# Fitting a nanobody to a metallo-beta-lactamase domain

A site that mixes hydrophobic strands with polar loops poses two chemical problems: a binder must cover nonpolar side chains closely, and it must replace the hydrogen bonds that polar groups lose on leaving water. Here a nanobody meets such a site on a metallo-beta-lactamase domain-containing protein from Anaerocolumna sedimenticola. All structures and changes in binding are computed, and none has been checked by measurement.

Target sequence: MEPIWEGDIINLGSYRFEVILLPGHTPGSIALLEREKHFLIGGDSIQTGKIYMFGNGRNFEAFRASMKKLQGMLKDFDTVYASHDALSVPADTVNQLYIGAGRVMEKKVIGKPGELSFDKNVKSYETDGVAFYAY

Starting nanobody: QVQLVESGGGLVQAGGSLRLSCAASGSSIAGGFVGWYRQAPGKQRELVAAIIPIERTIYADSVKGRFTLSRDNAKNTVYLQMNSLKPEDTAVYYCNVLAHGFYWGQGTQVTVSS

Structure prediction before any mutation:
């Protein structure tokens, strides 16, 4: 297996994807950027649904830094596709995730019961159109 | 801990067919990026087929019309149906999935005899 590095290029027919490292949700989280067609495949990191930020490997500081990195690239994509759903989100979701993660880290968001049957200690933090599950 | 297990490879005569399977665990493959690559000895790994989230299936020119990529979300499994096989299709075939990063299976050998 070949390792994946920042800036690696993956050619898939007429698509040319650049690898962007986005640690935070996991240490190895990535996105794939198609600059010419203006979309990002965001994996599990960019969505408006609840992002799991509890347990091993989750890092809010790294996640926020990764969203800041993507903010510097907003001229290069209009749409983000998630890995789990057919739905796309607008690129502005990156701004909302950056702001929202910051507010959760600064304890400016009141957590609600997470309603996860497998872990009752998890809370749901909803702010700025995005949401996180966290302790 | 996404895990991918490929199966269905083997020896087949030219003109024959094989169906490769890739069973995923630890992440759903529904709606996401999934693909197959292959690597012949002494060559770089190359794209065979992929489904990308914009609901587009992409095939290498060398396999168009002969190979069909499909996905069974209920079984969390992706398939590569390979028809009209040629000796140049001989390679190790790897399943590939984007979840939070790229994950590869261990590969399955396909050998096409003339």
């Amino acid at each position: 297996m070949e390792p994946i590095w920042e800036g690696d290029i993956i050619n898939l027919g007429s698509y040319r994807f650049e690898v962007i490292l986005l640690p935070g949700h996991t240490p190895g989280s990535i996105a794939l950027l198609e600059r010419e067609k203006h979309f990002l495949i965001g994996g599990d990191s960019i969505q408006t649904g609840k992002i799991y930020m509890f347990g091993n490997g989750r890092n809010f500081e790294a996640f926020r830094a990764s969203m800041k990195k993507l903010q510097g690239m907003l001229k290069d994509f209009d749409t983000v596709y998630a890995s789990h759903d057919a739905l796309s989100v607008p690129a502005d979701t990156v701004n909302q995730l950056y702001i929202g993660a910051g507010r959760v880290m600064e304890k400016k968001v009141i957590g609600k019961p997470g309603e996860l049957s497998f872990d009752k200690n998890v809370k749901s933090y909803e702010t700025d159109g995005v949401a996180f599950y966290a302790y | 801990q996404v895990q991918l297990v490929e199966s269905g490879g083997g020896l087949v005569q030219a003109g024959g067919s094989l169906r490769l399977s890739c069973a995923a665990s630890g992440s759903s493959i529904a709606g996401g990026f999934v693909g197959w690559y292959r690597q012949a000895p002494g060559k770089q790994r190359e794209l065979v087929a992929a489904i990308i989230p914009i609901e587009r299936t992409i095939y290498a020119d060398s396999v168009k019309g002969r190979f069909t990529l499909s996905r069974d979300n209920a079984k969390n499994t992706v398939y590569l149906q390979m028809n009209s096989l040629k000796p140049e299709d001989t390679a190790v075939y790897y399943c590939n999935v984007l979840a939070h990063g790229f994950y590869w299976g261990q590969g399955t050998q396909v050998t096409v005899s003339s």

Numbering is sequential along each chain, without an antibody scheme. Residues belong to the nanobody, whose binding loops are CDR1 to CDR3, unless assigned to the target. Each trial modifies the reference, the best design so far.

## Trial 1

Histidine goes in place of Ala30, which grazes target Ser83 and His84, and alanine in place of Ile52, which rests on target Tyr15. Computed binding goes down, and the starting design remains the reference. No reliable binding geometry emerges, though shortening residue 52 may sacrifice hydrophobic contact.

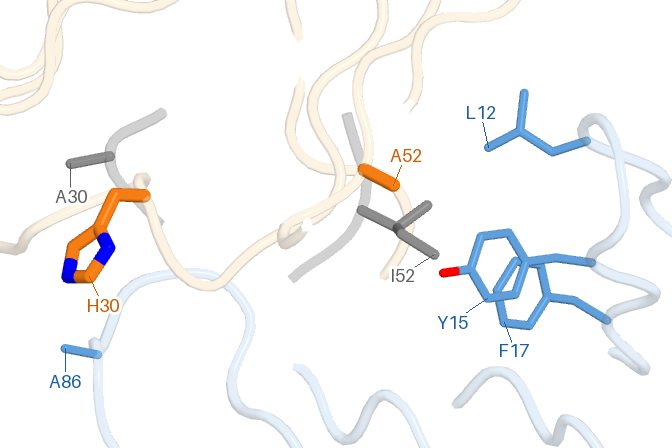
Alanine in place of Ile52 and histidine in place of Ala30, with old side chains gray, new ones orange, and target Leu12, Tyr15, Phe17 and Ala86 blue. These views use one predicted model apiece and draw its polar contacts as dashes; the description keeps to bonds found in a majority of the models.

## Trial 2

Asparagine replaces Gly32, which skims target Ser83; proline replaces Ile52, on target Tyr15; and isoleucine replaces Leu98, against target Ile30 and Leu32. Together they send computed binding down. The variant cannot be placed with confidence. Proline may distort CDR2, but its effect is not isolated.

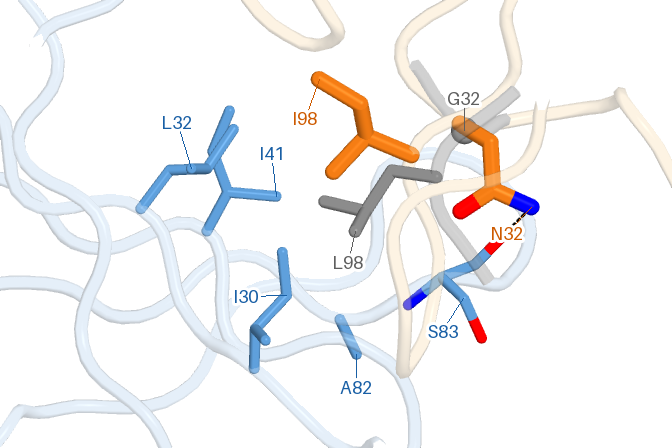
Isoleucine in place of Leu98 and asparagine in place of Gly32, with target Ile30, Leu32 and Ser83.

## Trial 3

This variant has glutamine in place of Phe33, which touches target Leu12, and leucine in place of Ile54, which meets target Tyr15 and Tyr81. Its computed binding goes down. The new contacts are uncertain, but a polar amide plausibly suits this hydrophobic patch less than a ring does.

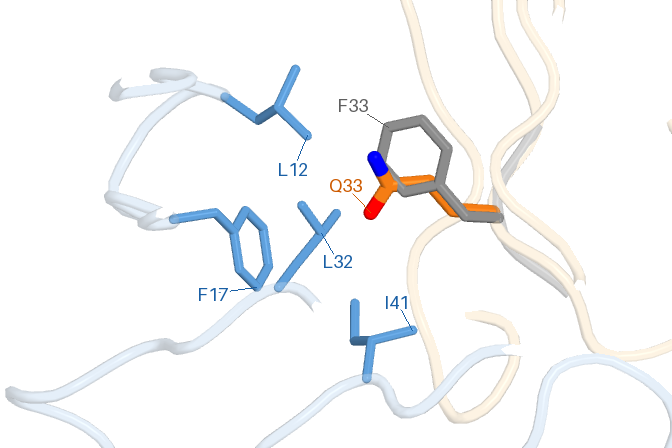
Glutamine in place of Phe33, overlaid on the earlier pose, with target Leu12, Phe17, Leu32 and Ile41.

## Trial 4

Leu98, lying against target Ile30 and Leu32, becomes tyrosine. Computed binding is essentially unchanged, and the reference keeps leucine. The position may tolerate a ring, although no dependable structure shows how.

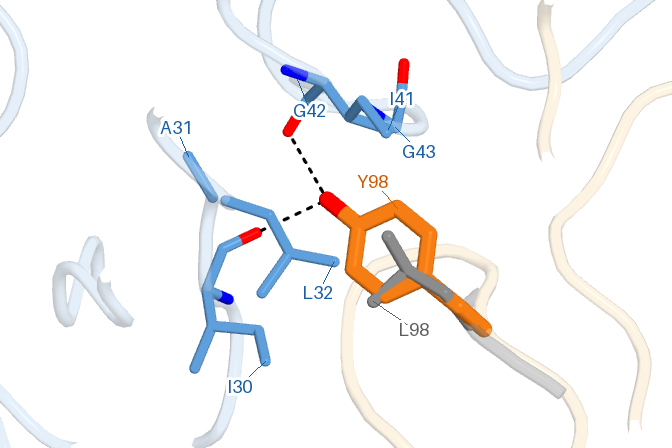
Tyrosine in place of Leu98, with target Ile30, Leu32 and Ile41.

## Trial 5

Tyrosine in place of Ile52, a neighbor of target Tyr15, is the only substitution. Computed binding goes down. The bound arrangement is unresolved, so crowding by the larger side chain is only a possible explanation.

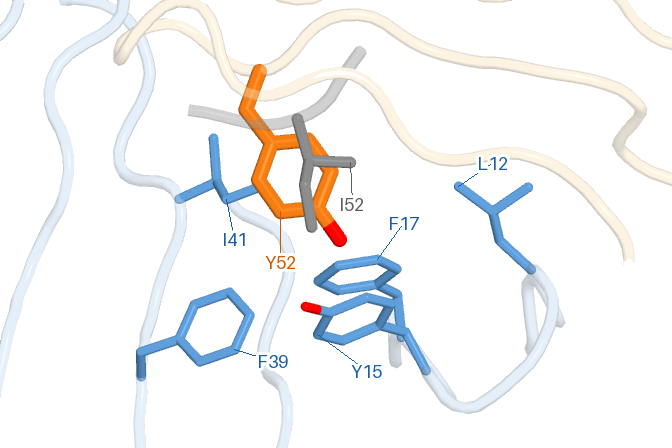
Tyrosine in place of Ile52, with target Leu12, Tyr15 and Phe17.

## Trial 6

Arginine goes in place of Pro53, which contacts target Ile41 from CDR2. Computed binding goes up, making this variant the reference.

Arg53 lies against target Tyr81, and the nanobody shifts. Leu47 reaches target Ile10, His100 reaches target His25, and Ala99 forms a backbone hydrogen bond with target Asp44, while some contacts disappear, including that of Phe33 with target Leu12. The benefit may come from this repositioning as well as from arginine's own contact.

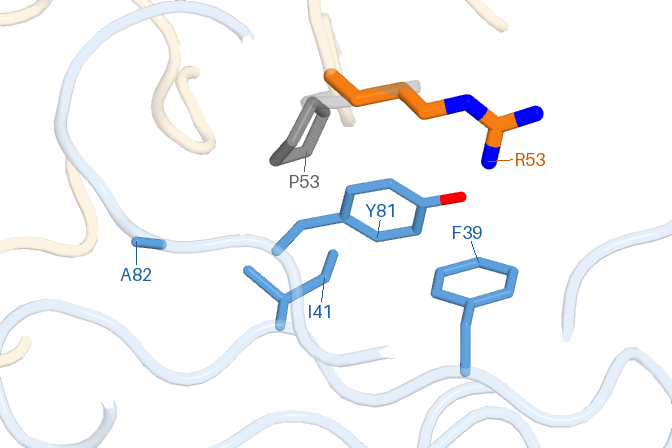
Arginine in place of Pro53, with target Phe39, Ile41 and Tyr81.

## Trial 7

In CDR3, lysine replaces Ala99, whose backbone bonds to target Asp44, and serine replaces His100, which sits against target His25, Thr26 and Asp44. With this pair computed binding goes up, and both enter the reference.

Lys99 keeps the backbone bond and adds a salt bridge to target Asp44. Ser100 hydrogen-bonds to target Thr26 and Ile30, while Phe102 gains contact with target Ile10 and Leu32. Charge pairing probably helps, but either substitution could be responsible.

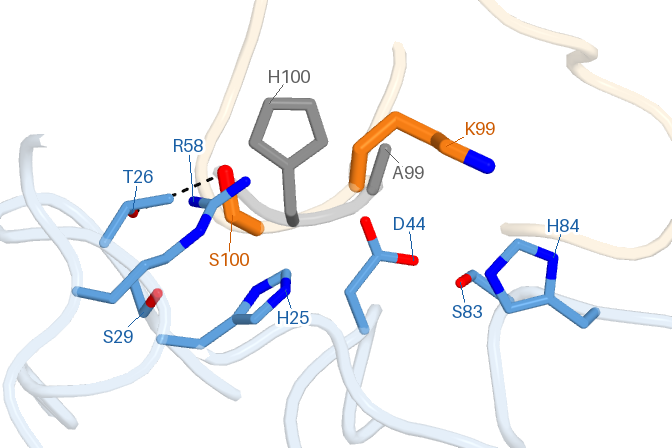
Serine in place of His100 and lysine in place of Ala99, with target His25, Thr26, Ser29 and Asp44.

## Trial 8

Serine takes the place of Gly101, which brushes target Gly28, Ser29 and Ile30. Computed binding holds about level, so glycine stays. Serine makes only glancing contact with target Gly28 and Ile30, suggesting a peripheral position.

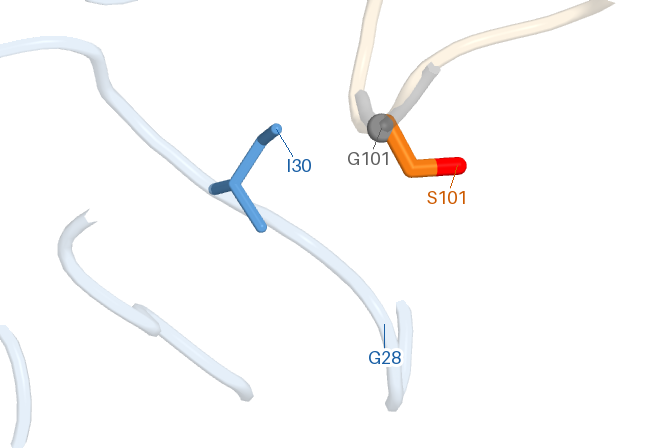
Serine in place of Gly101, with target Gly28 and Ile30.

## Trial 9

Arginine replaces Gly32, in faint contact with target Ala82 and Ser83. Alanine returns in place of Lys99, the salt-bridge partner of target Asp44, and tyrosine replaces Phe102, which covers target Ile4, Ile10, Ile30 and Leu32. Computed binding goes up sharply, and all three are carried forward.

Arg32 now supplies the salt bridge from CDR1 and also hydrogen-bonds to target Ser83, while Ala99 preserves the backbone bond. Tyr102 rests on target Ile4 and Ile30, and framework residues Arg45 and Tyr94 engage target Glu2 and Met1, respectively. Arginine's ability to link several polar groups is a plausible cause, though it is not tested alone.

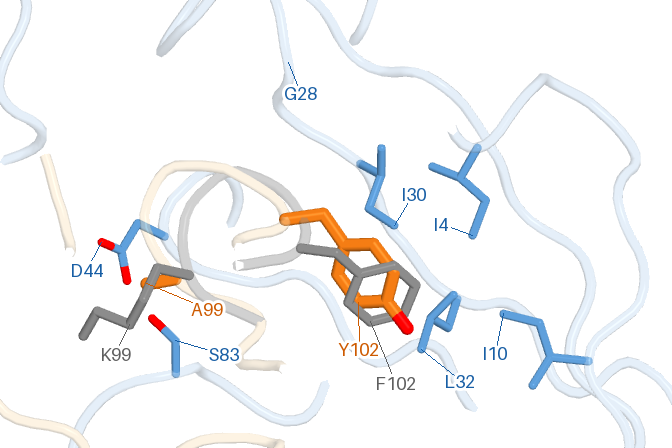
Tyrosine in place of Phe102 and alanine in place of Lys99, with target Ile4, Ile30 and Asp44.

## Trial 10

Glycine replaces Arg56, hydrogen-bonded to target Tyr15; tyrosine replaces Ile58, on target Leu12 and Tyr15; and methionine replaces Tyr102, on target Ile4 and Ile30. Computed binding goes down steeply. No trustworthy complex is obtained. Glycine cannot supply a side-chain hydrogen bond, which may explain part of the loss.

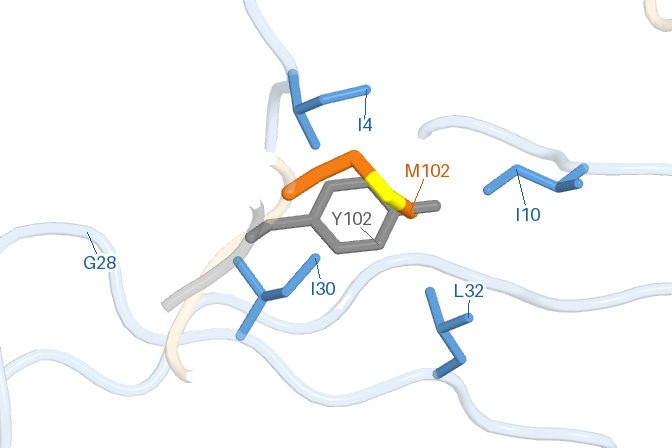
Methionine in place of Tyr102, with target Ile4, Ile10 and Ile30.

## Trial 11

Tyrosine goes in place of Arg32, the partner of target Asp44 and Ser83, and glutamate in place of Ser100, which bonds to target Thr26, Ser29 and Asp44. Relative to the reference, computed binding goes down. Tyr32 offers target Asp44 a hydrogen bond instead of a salt bridge, and Glu100 brings a negative charge close to it. Both probably worsen the electrostatic match.

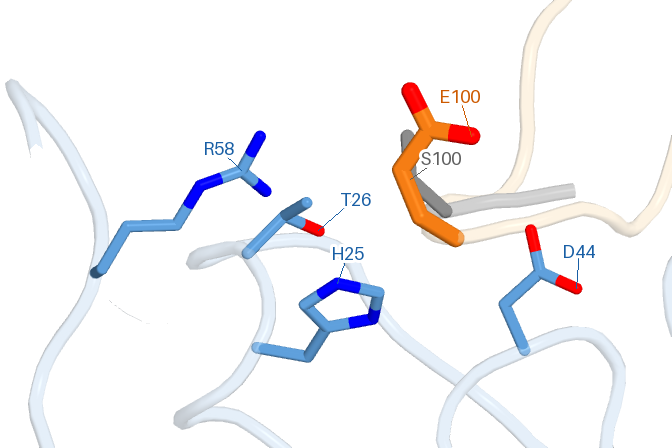
Glutamate in place of Ser100, with target His25, Thr26, Asp44 and Arg58.

## Trial 12

Leucine replaces Ala50, which grazes target Leu12; tyrosine replaces Ile58, against target Leu12 and Tyr15; and valine replaces Ala99, backbone-bonded to target Asp44. The combination drives computed binding far down. The nanobody binds in a different orientation, with Tyr58 on target Tyr15, Phe17, Phe39 and Ile41, and Val99 on target Gly28 without the backbone bond. The added bulk may be incompatible with the earlier fit.

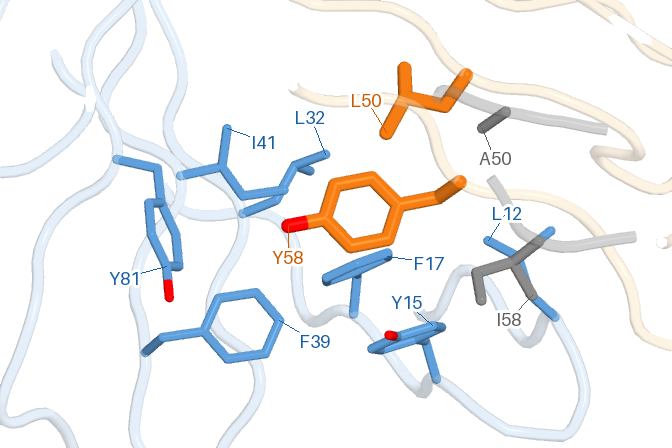
Tyrosine in place of Ile58 and leucine in place of Ala50, with target Leu12, Tyr15, Phe17 and Phe39.

## Trial 13

Aspartate replaces Gly31, which skims target Ala82 through Asp85; leucine replaces Phe33, now on target Leu32 and Ile41; and tyrosine replaces Ser100, bonded to target Thr26, Ser29 and Asp44. Computed binding goes down by a wide margin. In a shifted complex, Asp31 meets target His84, Leu33 moves to target Tyr81, and Tyr100 lacks serine's hydrogen bonds. Leu98 also leaves target Ile30 and Leu32, so both polar and hydrophobic losses probably contribute.

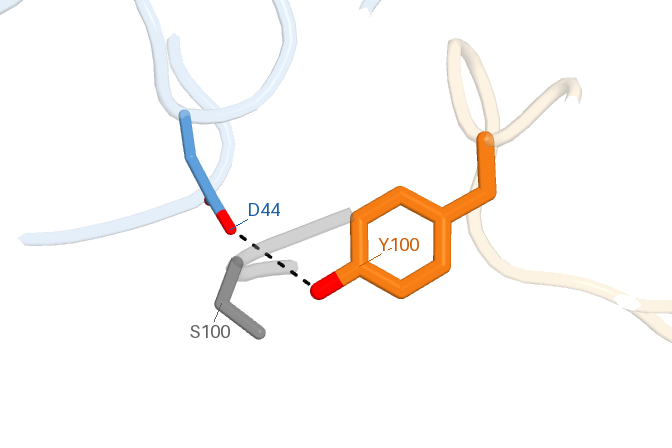
Tyrosine in place of Ser100, with target Asp44 and the old binder overlaid on the new pose.

## Trial 14

Valine replaces Ile52, on target Tyr15 and Phe17; leucine replaces Ile58, on target Leu12 and Tyr15; and isoleucine replaces Leu98, on target Ile30, Leu32, Ile41 and Gly43. Computed binding goes down markedly. Val52 trades target Tyr15 for Ile41, Leu58 keeps its partners, and Ile98 loses target Ile41 and Gly43. These modest changes do not fully explain so large a drop, but suggest that shape matters alongside hydrophobicity.

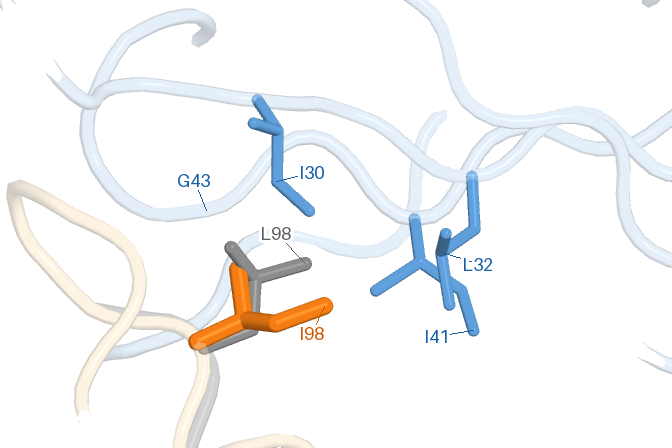
Isoleucine in place of Leu98, with target Ile30, Leu32, Ile41 and Gly43.

## Trial 15

Histidine stands in place of Arg32, which links target Asp44 and Ser83, and tyrosine in place of Ala50, just touching target Leu12. Here computed binding goes far down. His32 finds no stable partner, Tyr50 leans on target Leu12, and the nanobody shifts, with Arg45 giving up target Met1 and Glu2 to other residues. The missing salt bridge and the bulk at position 50 are both plausible causes.

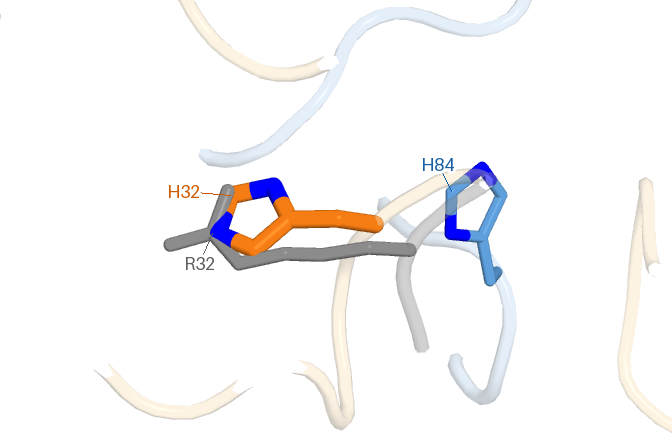
Histidine in place of Arg32, with target His84 and the old binder overlaid on the new pose.

## Trial 16

Phenylalanine replaces Ile58, on target Leu12 and Tyr15; lysine replaces Ala99, backbone-bonded to target Asp44; and serine replaces Tyr103, which has no persistent contact. Computed binding goes down heavily. As the nanobody shifts, Phe58 covers target Tyr15 and Phe17, which Ile52 vacates. Unlike in trial 7, Lys99 forms no salt bridge, perhaps because of the shift or because Arg32 now competes for target Asp44.

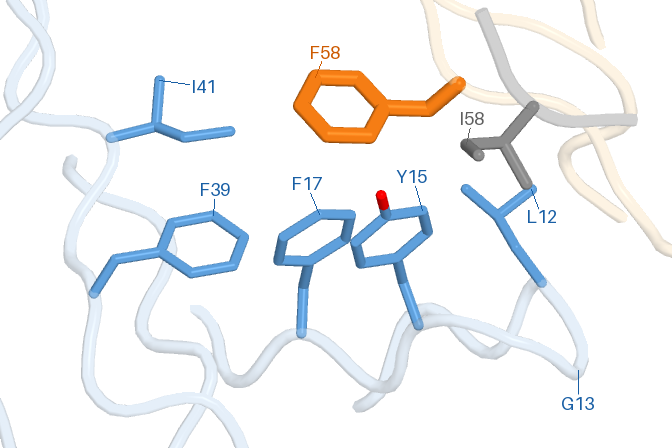
Phenylalanine in place of Ile58, with target Tyr15, Phe17, Phe39 and Ile41.

## Trial 17

The sole substitution is isoleucine in place of Ala50, in light contact with target Leu12. It sends computed binding sharply down. Ile50 makes no lasting contact, and the complex rearranges: Phe33 leaves target Leu32 for Gly43 and Tyr81, and Ile52 loses target Tyr15 and Phe17. A small residue here apparently leaves its neighbors room to seat properly.

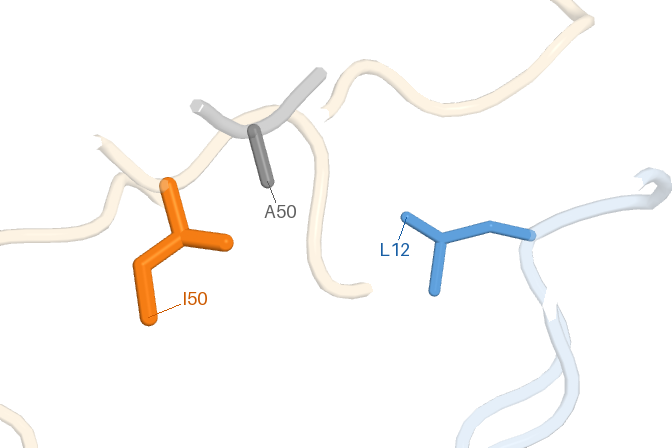
Isoleucine in place of Ala50, with target Leu12.

## What the target asks of a binder

The best design comes from trial 9, with computed binding far above that of the start. It carries arginine in place of both Gly32 and Pro53, serine in place of His100, and tyrosine in place of Phe102.

Final nanobody: QVQLVESGGGLVQAGGSLRLSCAASGSSIAGRFVGWYRQAPGKQRELVAAIIRIERTIYADSVKGRFTLSRDNAKNTVYLQMNSLKPEDTAVYYCNVLASGYYWGQGTQVTVSS

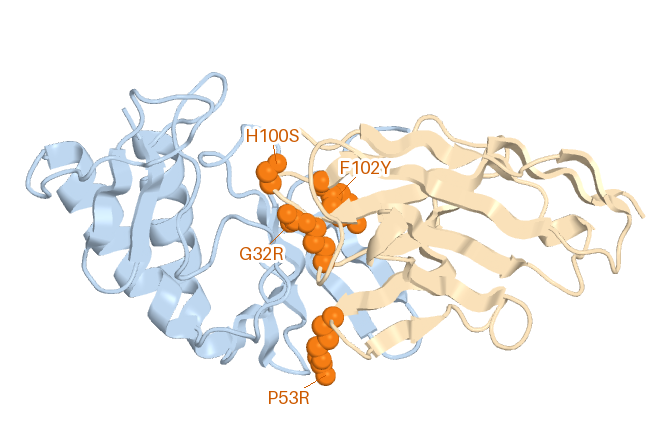
The final complex, with the target pale blue, the nanobody pale orange, and side chains that differ from the start as orange spheres.

At the polar loops, the predictions favor a positive charge beside target Asp44, supplied by Arg32, with small residues at 99 and 100 making backbone hydrogen bonds. On the strands they favor closely fitted hydrophobic or aromatic groups: Phe33 and Leu98 over target Leu32 and Ile41, Ile52 and Ile58 around target Tyr15, Leu47 on target Ile10 and Leu12, and Tyr102 on target Ile4 and Ile30. Arg53, the only gain isolated by a single substitution, engages target Tyr81, while Arg56 bonds to target Tyr15 and Arg45 to the target's N-terminal backbone.

The predictions disfavor added bulk at position 50 and tyrosine at 52. Less certainly, because the evidence comes from combined substitutions, they also argue against rings at 58, an acid near target Asp44, removal of Arg32, and reshaping several branched side chains at once.